Antibody variants against a ParE-like toxin

The target is a bacterial protein with a ParE-like toxin domain, from a type II toxin-antitoxin system. The site is a mostly helical surface bordered by a strand and loops.

Target sequence: MTHRLAQRPAFKRAYKRLHPNQREAVNDAIRTILADPASGEEKKGDLAGVRVFKFDCIHQTFLLAYTRDDALCTLLSLGPHENFYRDLKG

Starting antibody Fv: VH: QVQLVQSGAEVKKPGASVKVSCKASGYTFTSSFINWMRQAPGQGLEWMGWIYVKPGTTTYADKFQGRVTFTLDTSISTAYMELSRLRSDDTAVYYCARRVPGSPGHTLDYWGQGTLVTVSS VL: DVVMTQSPLSLPVTLGQPASISCRSSQSHRSYLEFASFHWYLQKPGQSPQLLIYLVSNRASGVPDRFSGSGSGTDFTLKISRVEAEDVGVYYCMQQDLIRRTFGQGTKLEIK

Predicted complex (target, then binder):
């Protein structure tokens, strides 16, 4: 069955601010997540149920937070490693 | 250096199957998507689908769903495309091409040399 | 499905003159547009396709600066400022989204 993809406002805003090269790097991260759901690190505690995928985005480490089940993948937030978890928890 | 080397030309009869191989070298095979395309004589490029090597996840273009199967032998860094119930209009050159996290534009940066498959009665 | 429409399909050009190829993607798959990216490939006679321009306007490694790409949304253009003999071949635009890839029909460039 075809996976559905949803986006939270924080992800949409972060994605829209990126340069086209950065956006395509993020797109490739999304392709990886959709093709291999176990690729993101499962989080615990305050972030239980969230997975975070770490990737290189034009020589900068980016993180992509998401949730998934059998039918739906929801993109929660996106950004460089610095302050990422503070912003995600906030 | 990155290379994708495909198996040699094949001649098949209608109703048969063909299996084309694509051997990768010069990069980390397990981090890649292998895409398959074909090109009928005098025609344009047509995307058939891809396989993500790490878990073996496949996607097939609607036109080929049910007739095409992508497989792997990761021990020899090789991808395979098998097309069944061949028809004369499946006569084409078949290409594999890679995409990895470092590929420019995250698109198909290295292609195999192509494999001619001729289907004739 | 996305349909990529190239124009012209045949492009005879006098050596040293400019050339322009346009490509338009269909609007019927707007739900994928935010993740779509556009690229150009060249297939020289007897060769496999090779990446020419990625992400609308970036030249791939080894591509001369007489090649340029432009466009936005669903319309984009490949230009060659002065055509050389080595530029002969079939030019394909390609749109990729998260999952699928769609090639245009191809534009055959030849020296007249």
């Amino acid at each position: 069955m075809t996976h559905r993809l949803a986006q939270r406002p924080a992800f949409k805003r972060a994605y829209k601010r990126l340069h086209p090269n950065q956006r395509e790097a993020v797109n490739d991260a999304i392709r990886t997540i959709l093709a291999d759901p176990a690729s993101g690190e499962e989080k615990k505690g305050d972030l239980a149920g969230v997975r975070v995928f770490k990737f290189d985005c034009i020589h900068q480490t980016f993180l992509l937070a998401y949730t998934r089940d059998d039918a739906l993948c929801t993109l929660l937030s996106l950004g460089p490693h610095e302050n990422f978890y503070r912003d995600l928890k906030g | 250096q990155v290379q994708l080397v495909q198996s040699g030309a094949e001649v098949k009869k209608p109703g048969a199957s063909v299996k084309v191989s694509c051997k990768a070298s010069g990069y980390t095979f397990t981090s890649s998507f292998i895409n398959w395309m074909r090109q009928a004589p005098g025609q344009g490029l047509e995307w058939m689908g891809w396989i993500y090597v790490k878990p073996g996840t496949t996607t097939y273009a609607d036109k080929f769903q049910g007739r095409v199967t992508f497989t792997l032998d990761t021990s020899i860094s090789t991808a395979y495309m098998e097309l069944s119930r061949l028809r004369s209009d499946d006569t084409a050159v078949y290409y594999c091409a890679r995409r990895v996290p470092g590929s420019p534009g995250h698109t198909l940066d290295y292609w195999g040399q192509g494999t001619l498959v001729t289907v004739s009665s | 499905d996305v349909v990529m429409t190239q124009s012209p399909l045949s492009l005879p050009v006098t050596l040293g003159q400019p050339a322009s190829i346009s490509c338009r993607s269909s609007q019927s798959h707007r739900s994928y547009l935010e993740f779509a990216s556009f690229h150009w490939y060249l297939q020289k006679p007897g060769q496999s396709p090779q990446l020419l321009i990625y992400l609308v306007s970036n030249r791939a490694s080894g591509v001369p600066d007489r090649f340029s790409g432009s466009g936005s949304g669903t319309d984009f253009t490949l230009k060659i400022s002065r055509v050389e003999a080595e530029d002969v071949g079939v030019y394909y635009c390609m749109q990729q989204d998260l999952i699928r890839r769609t090639f245009g029909q191809g534009t055959k460039l030849e020296i007249k």

Nothing here is measured in a lab: the structures and the effect of every change are computed. Numbering runs sequentially along each chain. Binder residues are marked heavy or light, and all others belong to the target. Each candidate is built on and compared with the working design, the best so far.

What do light S37E and light L98Q do to the starting design?

Result: Predicted affinity decreases sharply. Light S37, in CDR-L1, originally hydrogen-bonds to target E24, while light L98, in CDR-L3, rests against N27 and I30. The candidate cannot be placed reliably, so repulsion between glutamates and lost hydrophobic packing are only possible explanations.

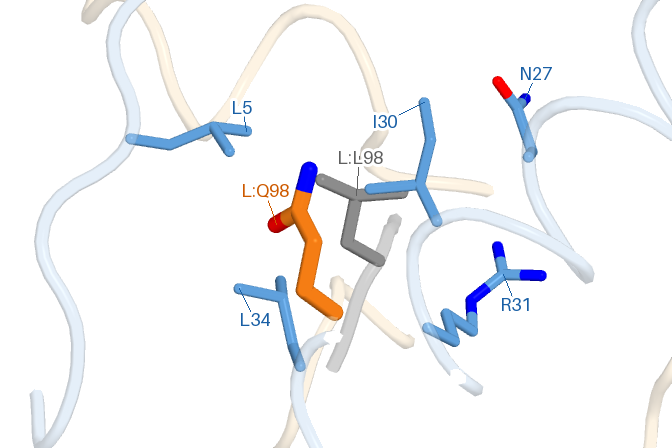
Light L98Q near target N27, I30 and R31, with the old side chain gray, the new one orange and the target blue. Each close-up shows one of several predicted models, with close polar atoms joined by dashes; a bond that most other predictions lack is treated as absent in the text.

How do heavy Y52F and light F35L fare?

Result: There is a large decrease in predicted affinity. Heavy Y52, in CDR-H2, lies against target T32, A35 and D36, and light F35, in CDR-L1, touches L5, Q7, Y15, N27 and I30. The new contacts are uncertain, but leucine may cover that broad patch less well than an aromatic ring.

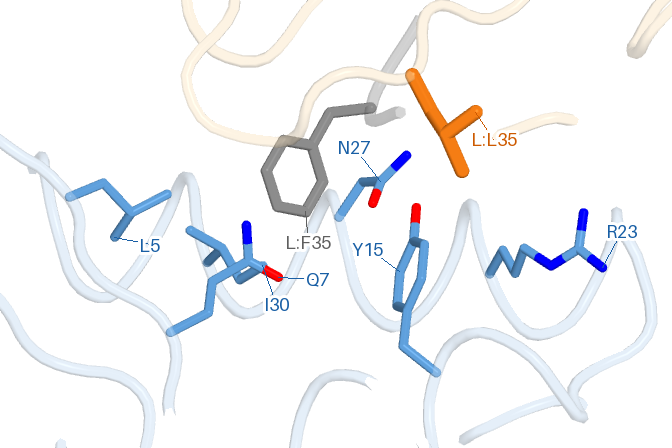
Light F35L, laid onto the earlier pose, among target L5, Y15 and I30.

What about heavy T57R with light L98S?

Result: Predicted affinity decreases steeply, and no dependable structure emerges. Heavy T57, in CDR-H2, hydrogen-bonds to the backbone of target A35, a close fit that arginine may disturb. Serine is probably too small and polar to replace leucine against I30.

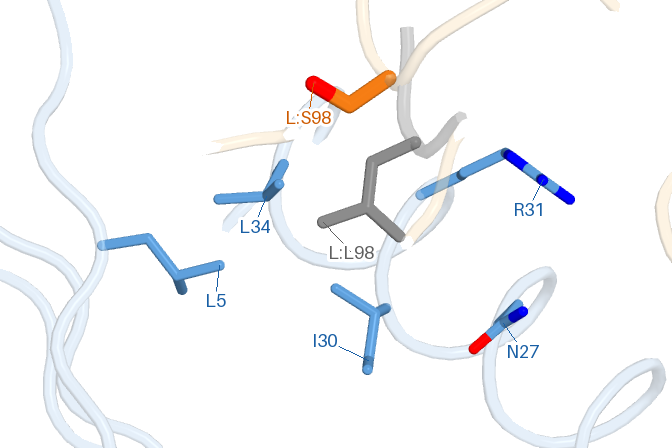
Light L98S beside target N27, I30 and L34.

What follows from heavy G105K and light L98Y?

Result: The pair greatly decreases predicted affinity, leaving the binding arrangement unclear. Heavy G105, in CDR-H3, only grazes target E24. Tyrosine might crowd the space by I30. Three different replacements of light L98 now accompany large losses, though each comes with a second mutation.

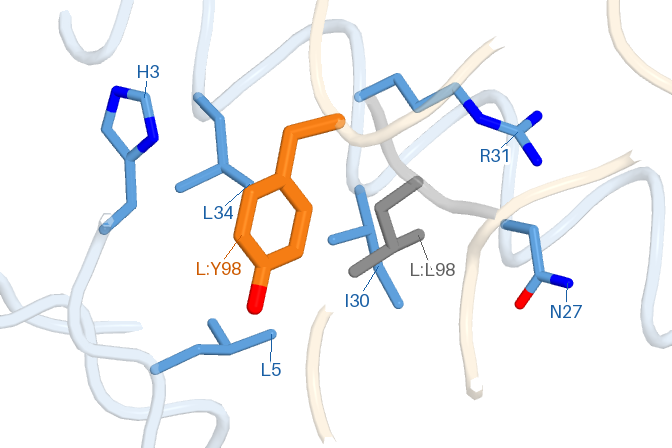
Light L98Y near target L5, I30 and L34.

What happens with heavy P55V and heavy G105V?

Result: Predicted affinity increases greatly, and this becomes the working design. Heavy V55, in CDR-H2, touches target D36 as proline did, while heavy V105 makes no lasting contact. Nearby, heavy H106 leaves D28, heavy P101 settles against it, and heavy G102 gains a backbone hydrogen bond to it. A reshaped CDR-H3 may explain the gain, but neither mutation is tested alone.

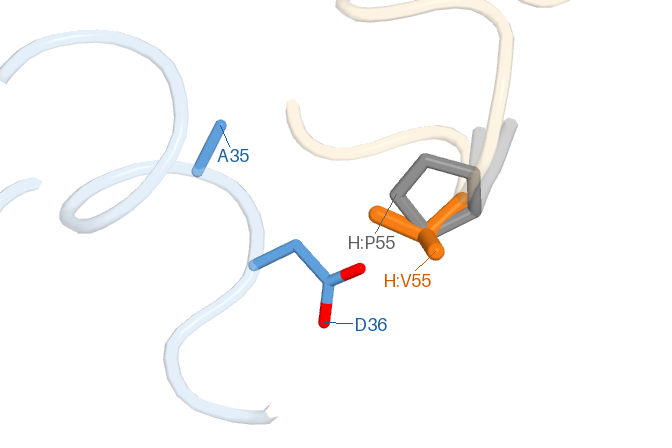
Heavy P55V beside target A35 and D36.

How does the design respond to light S37Y and light L55H?

Result: Its predicted affinity decreases sharply. Light Y37 trades serine's hydrogen bond to target E24 for packing there and a bond to the P20 backbone. Light H55, in CDR-L2, loses leucine's contacts with N21 and E24. Heavy F33 and heavy W50 also leave A35, suggesting that the added bulk shifts the whole interface.

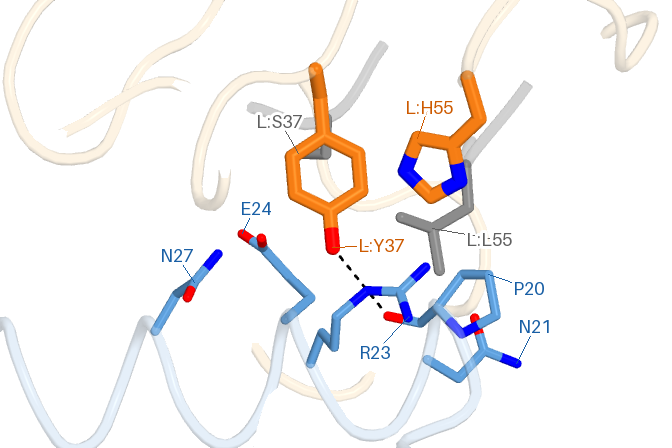
Light S37Y and light L55H with target P20, N21 and E24.

And light S37Y paired with light D97E?

Result: A large decrease in predicted affinity follows. Light E97, in CDR-L3, keeps the backbone hydrogen bond to target R31. Light Y37 gives up the E24 bond and leans on R23, while heavy H106 loses E24 and A25. Tyrosine, shared with the previous candidate, may be too big here.

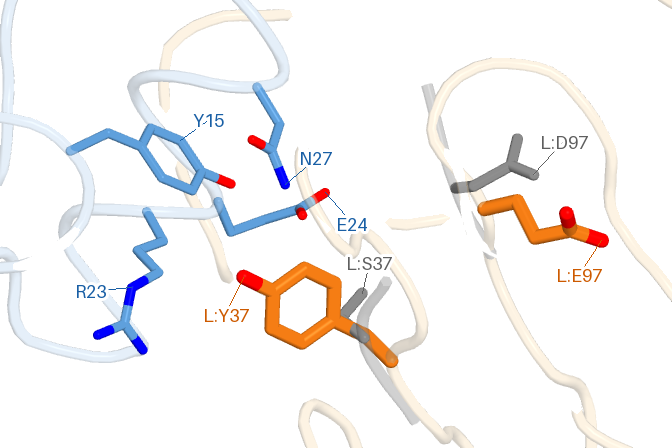
Light S37Y and light D97E with target R23, E24 and N27.

What is the effect of light S31K and light R100Y?

Result: Predicted affinity is essentially unchanged, and neither is kept. These CDR-L1 and CDR-L3 positions make no consistent target contact before or after, which probably explains their tolerance.

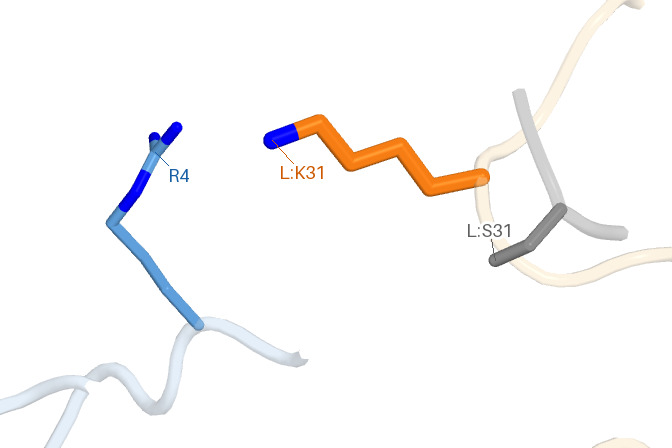
Light S31K near target R4, with the old binder laid onto the new pose.

Where do heavy V53A and light R101W lead?

Result: Predicted affinity increases, and both are carried forward. Light R101, in CDR-L3, sat close to target R31, so removing its positive charge plausibly relieves repulsion. Neither new residue steadily touches the target, nor did heavy V53. Light Q96 meanwhile exchanges its E24 hydrogen bond for packing against R31. Each mutation's share is unknown.

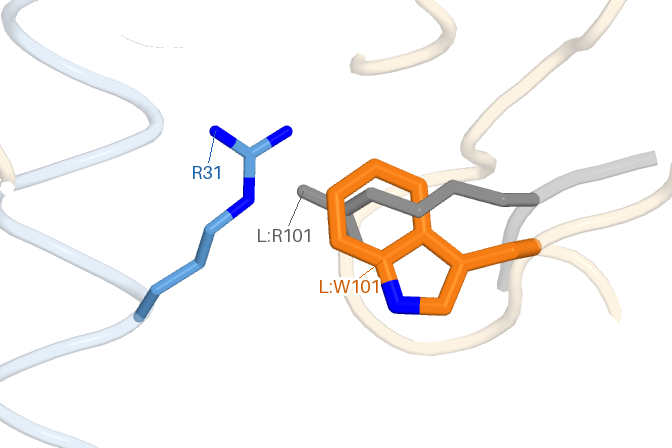
Light R101W near target R31.

What comes of light Y32V and light E34L, both in CDR-L1?

Result: Predicted affinity holds about level, so the working design stays. Light V32 loses tyrosine's contact with target L5. Light L34 replaces a hydrogen bond to Q7 with a backbone bond to Y15 and packing against Y15 and K16. That may offset the losses, which include the contacts of light F35 with L5 and N27.

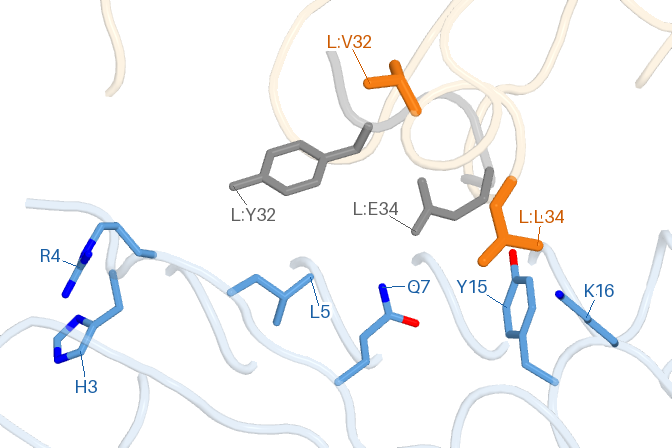
Light E34L and light Y32V with target L5, Q7, Y15 and K16.

How do heavy R99N and light L55F compare?

Result: There is no clear change in predicted affinity, and neither is adopted. Heavy R99, in CDR-H3, forms a salt bridge with target D28 but lies near the positive R31. Asparagine removes both attraction and repulsion, which may cancel. Light F55 touches E24, as leucine did.

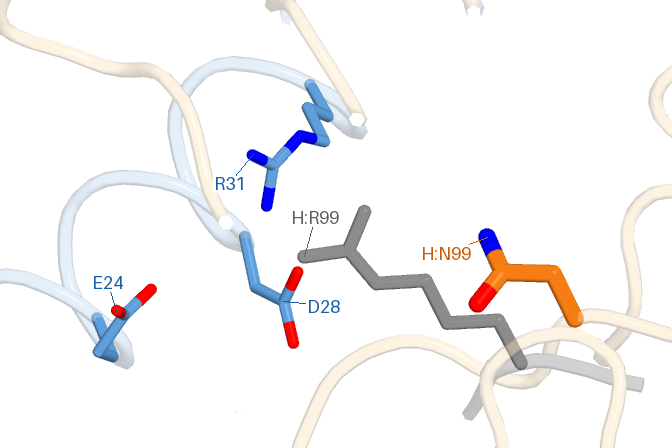
Heavy R99N near target D28 and R31.

What do heavy K54Y and heavy T58M do in CDR-H2?

Result: They decrease predicted affinity substantially. The salt bridge from heavy K54 to target D36 disappears, as does the faint contact of heavy T58 with M1. Other heavy-chain contacts with A35, D36 and E24 go too. The lost charge pair is the likelier cause, though it is not isolated.

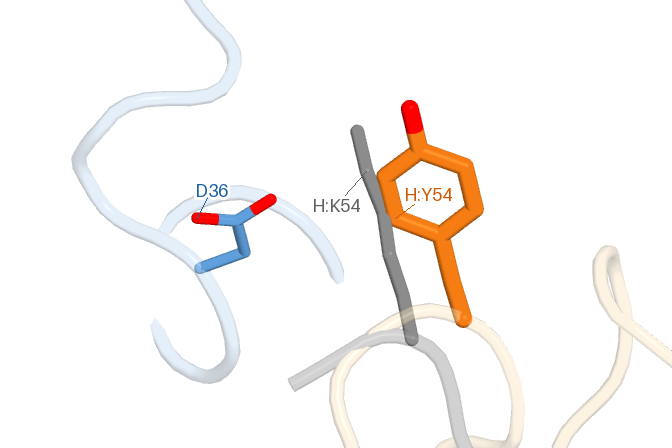
Heavy K54Y beside target D36.

What if heavy F33L is combined with light F35K?

Result: Predicted affinity decreases by a wide margin. Heavy L33, in CDR-H1, loses the ring's contacts with target R31 and A35. Light K35 abandons the largely hydrophobic patch around L5, F11, Y15 and I30 and ends up beside the like-charged R23. Either lost ring could matter.

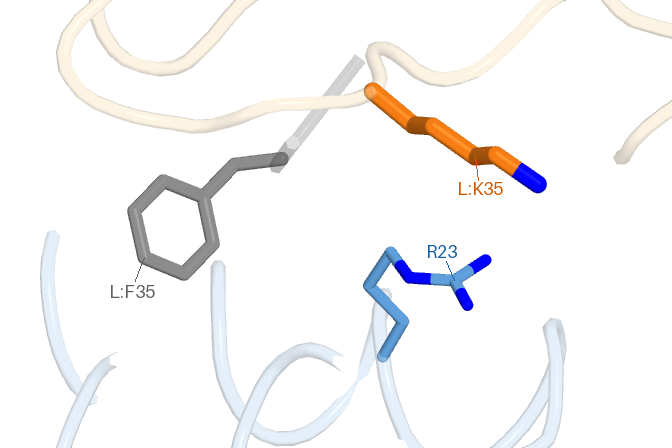
Light F35K near target R23, with the old binder laid onto the new pose.

How do heavy R99F and light Q96R turn out?

Result: Predicted affinity increases, making this the working design. Heavy F99 gives up the salt bridge and lies against target D28 and R31, where a neutral ring can plausibly pack without repulsion. Light R96, in CDR-L3, touches R31 as glutamine did, despite bringing a like charge. Heavy W50 and heavy T57 gain contact with T2, and light E34 with Y15.

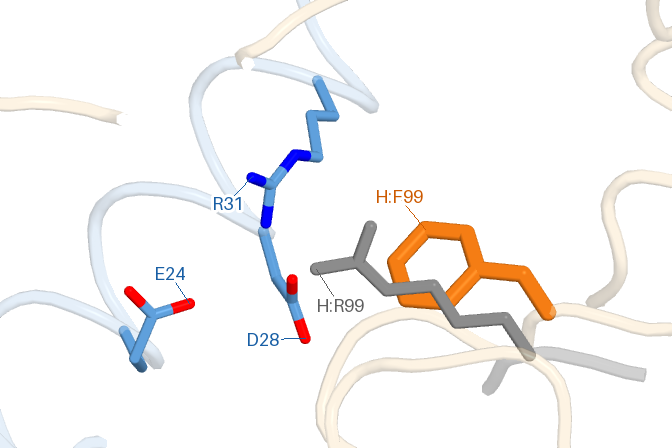
Heavy R99F with target E24, D28 and R31.

What happens when light R96Q is made alongside light R100Y?

Result: Predicted affinity stays about the same, and the pair is set aside. Light Q96 still touches target R31 and adds a backbone hydrogen bond to it, while light Y100 just brushes M1. Since reverting light R96 makes little difference, heavy R99F probably supplies the preceding gain.

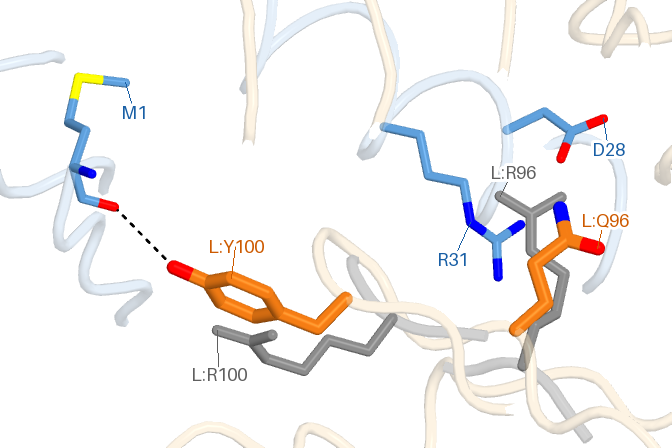
Light R96Q and light R100Y with target M1, D28 and R31.

What about heavy F99K with light L55M?

Result: Predicted affinity decreases. Heavy K99 swaps the ring's packing against target D28 and R31 for a salt bridge to D28. Light M55 keeps the E24 contact and adds N21. Light R96 gains salt bridges to E24 and D28, but heavy-chain contacts with M1 and T2 are lost. The new charge pairs apparently do not repay those losses.

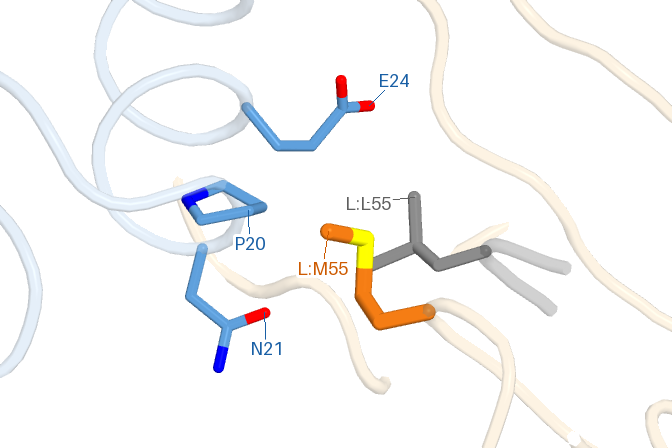
Light L55M beside target P20, N21 and E24.

The best design overall carries heavy V53A, P55V, R99F and G105V, with light Q96R and R101W. Its predicted affinity is far above that of the start, and its interface is modelled with confidence.

Its sequence: VH: QVQLVQSGAEVKKPGASVKVSCKASGYTFTSSFINWMRQAPGQGLEWMGWIYAKVGTTTYADKFQGRVTFTLDTSISTAYMELSRLRSDDTAVYYCARFVPGSPVHTLDYWGQGTLVTVSS VL: DVVMTQSPLSLPVTLGQPASISCRSSQSHRSYLEFASFHWYLQKPGQSPQLLIYLVSNRASGVPDRFSGSGSGTDFTLKISRVEAEDVGVYYCMQRDLIRWTFGQGTKLEIK

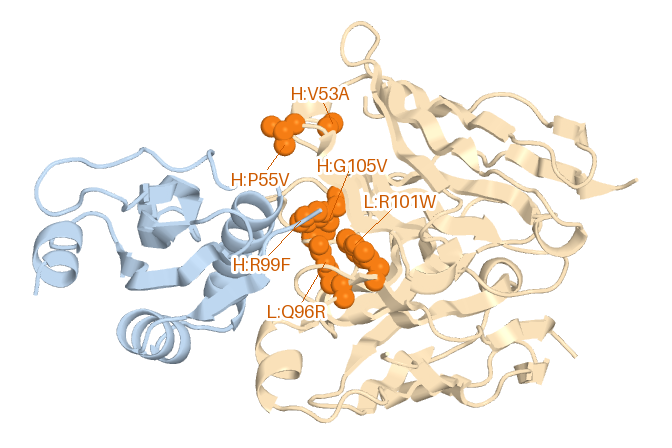
The whole final complex, with the target pale blue, the binder pale orange and side chains that differ from the start as orange spheres.

What does this target want from a binder? Because the mutations come in pairs, preferences at single positions are inferences. On the light chain, the predictions favor aromatic light F35 against target Y15 and I30, and medium-sized, hydrophobic light L98 against N27, I30 and L34. They also favor small light S37 over glutamate or tyrosine.

On the heavy chain, they favor aromatic heavy F33 and heavy Y52 around target A35, compact heavy T57 bonding to its backbone, and positive heavy K54 opposite D36. In CDR-H3, they favor the neutral ring of heavy F99 across D28 and R31, with heavy P101 and heavy G102 reaching D28.

The predictions argue against shrinking or charging the aromatic anchors, putting polar groups at light 98, or crowding light 37. Positive charge near target R31 looks best avoided at heavy 99 and light 101, although it is tolerated at light 96.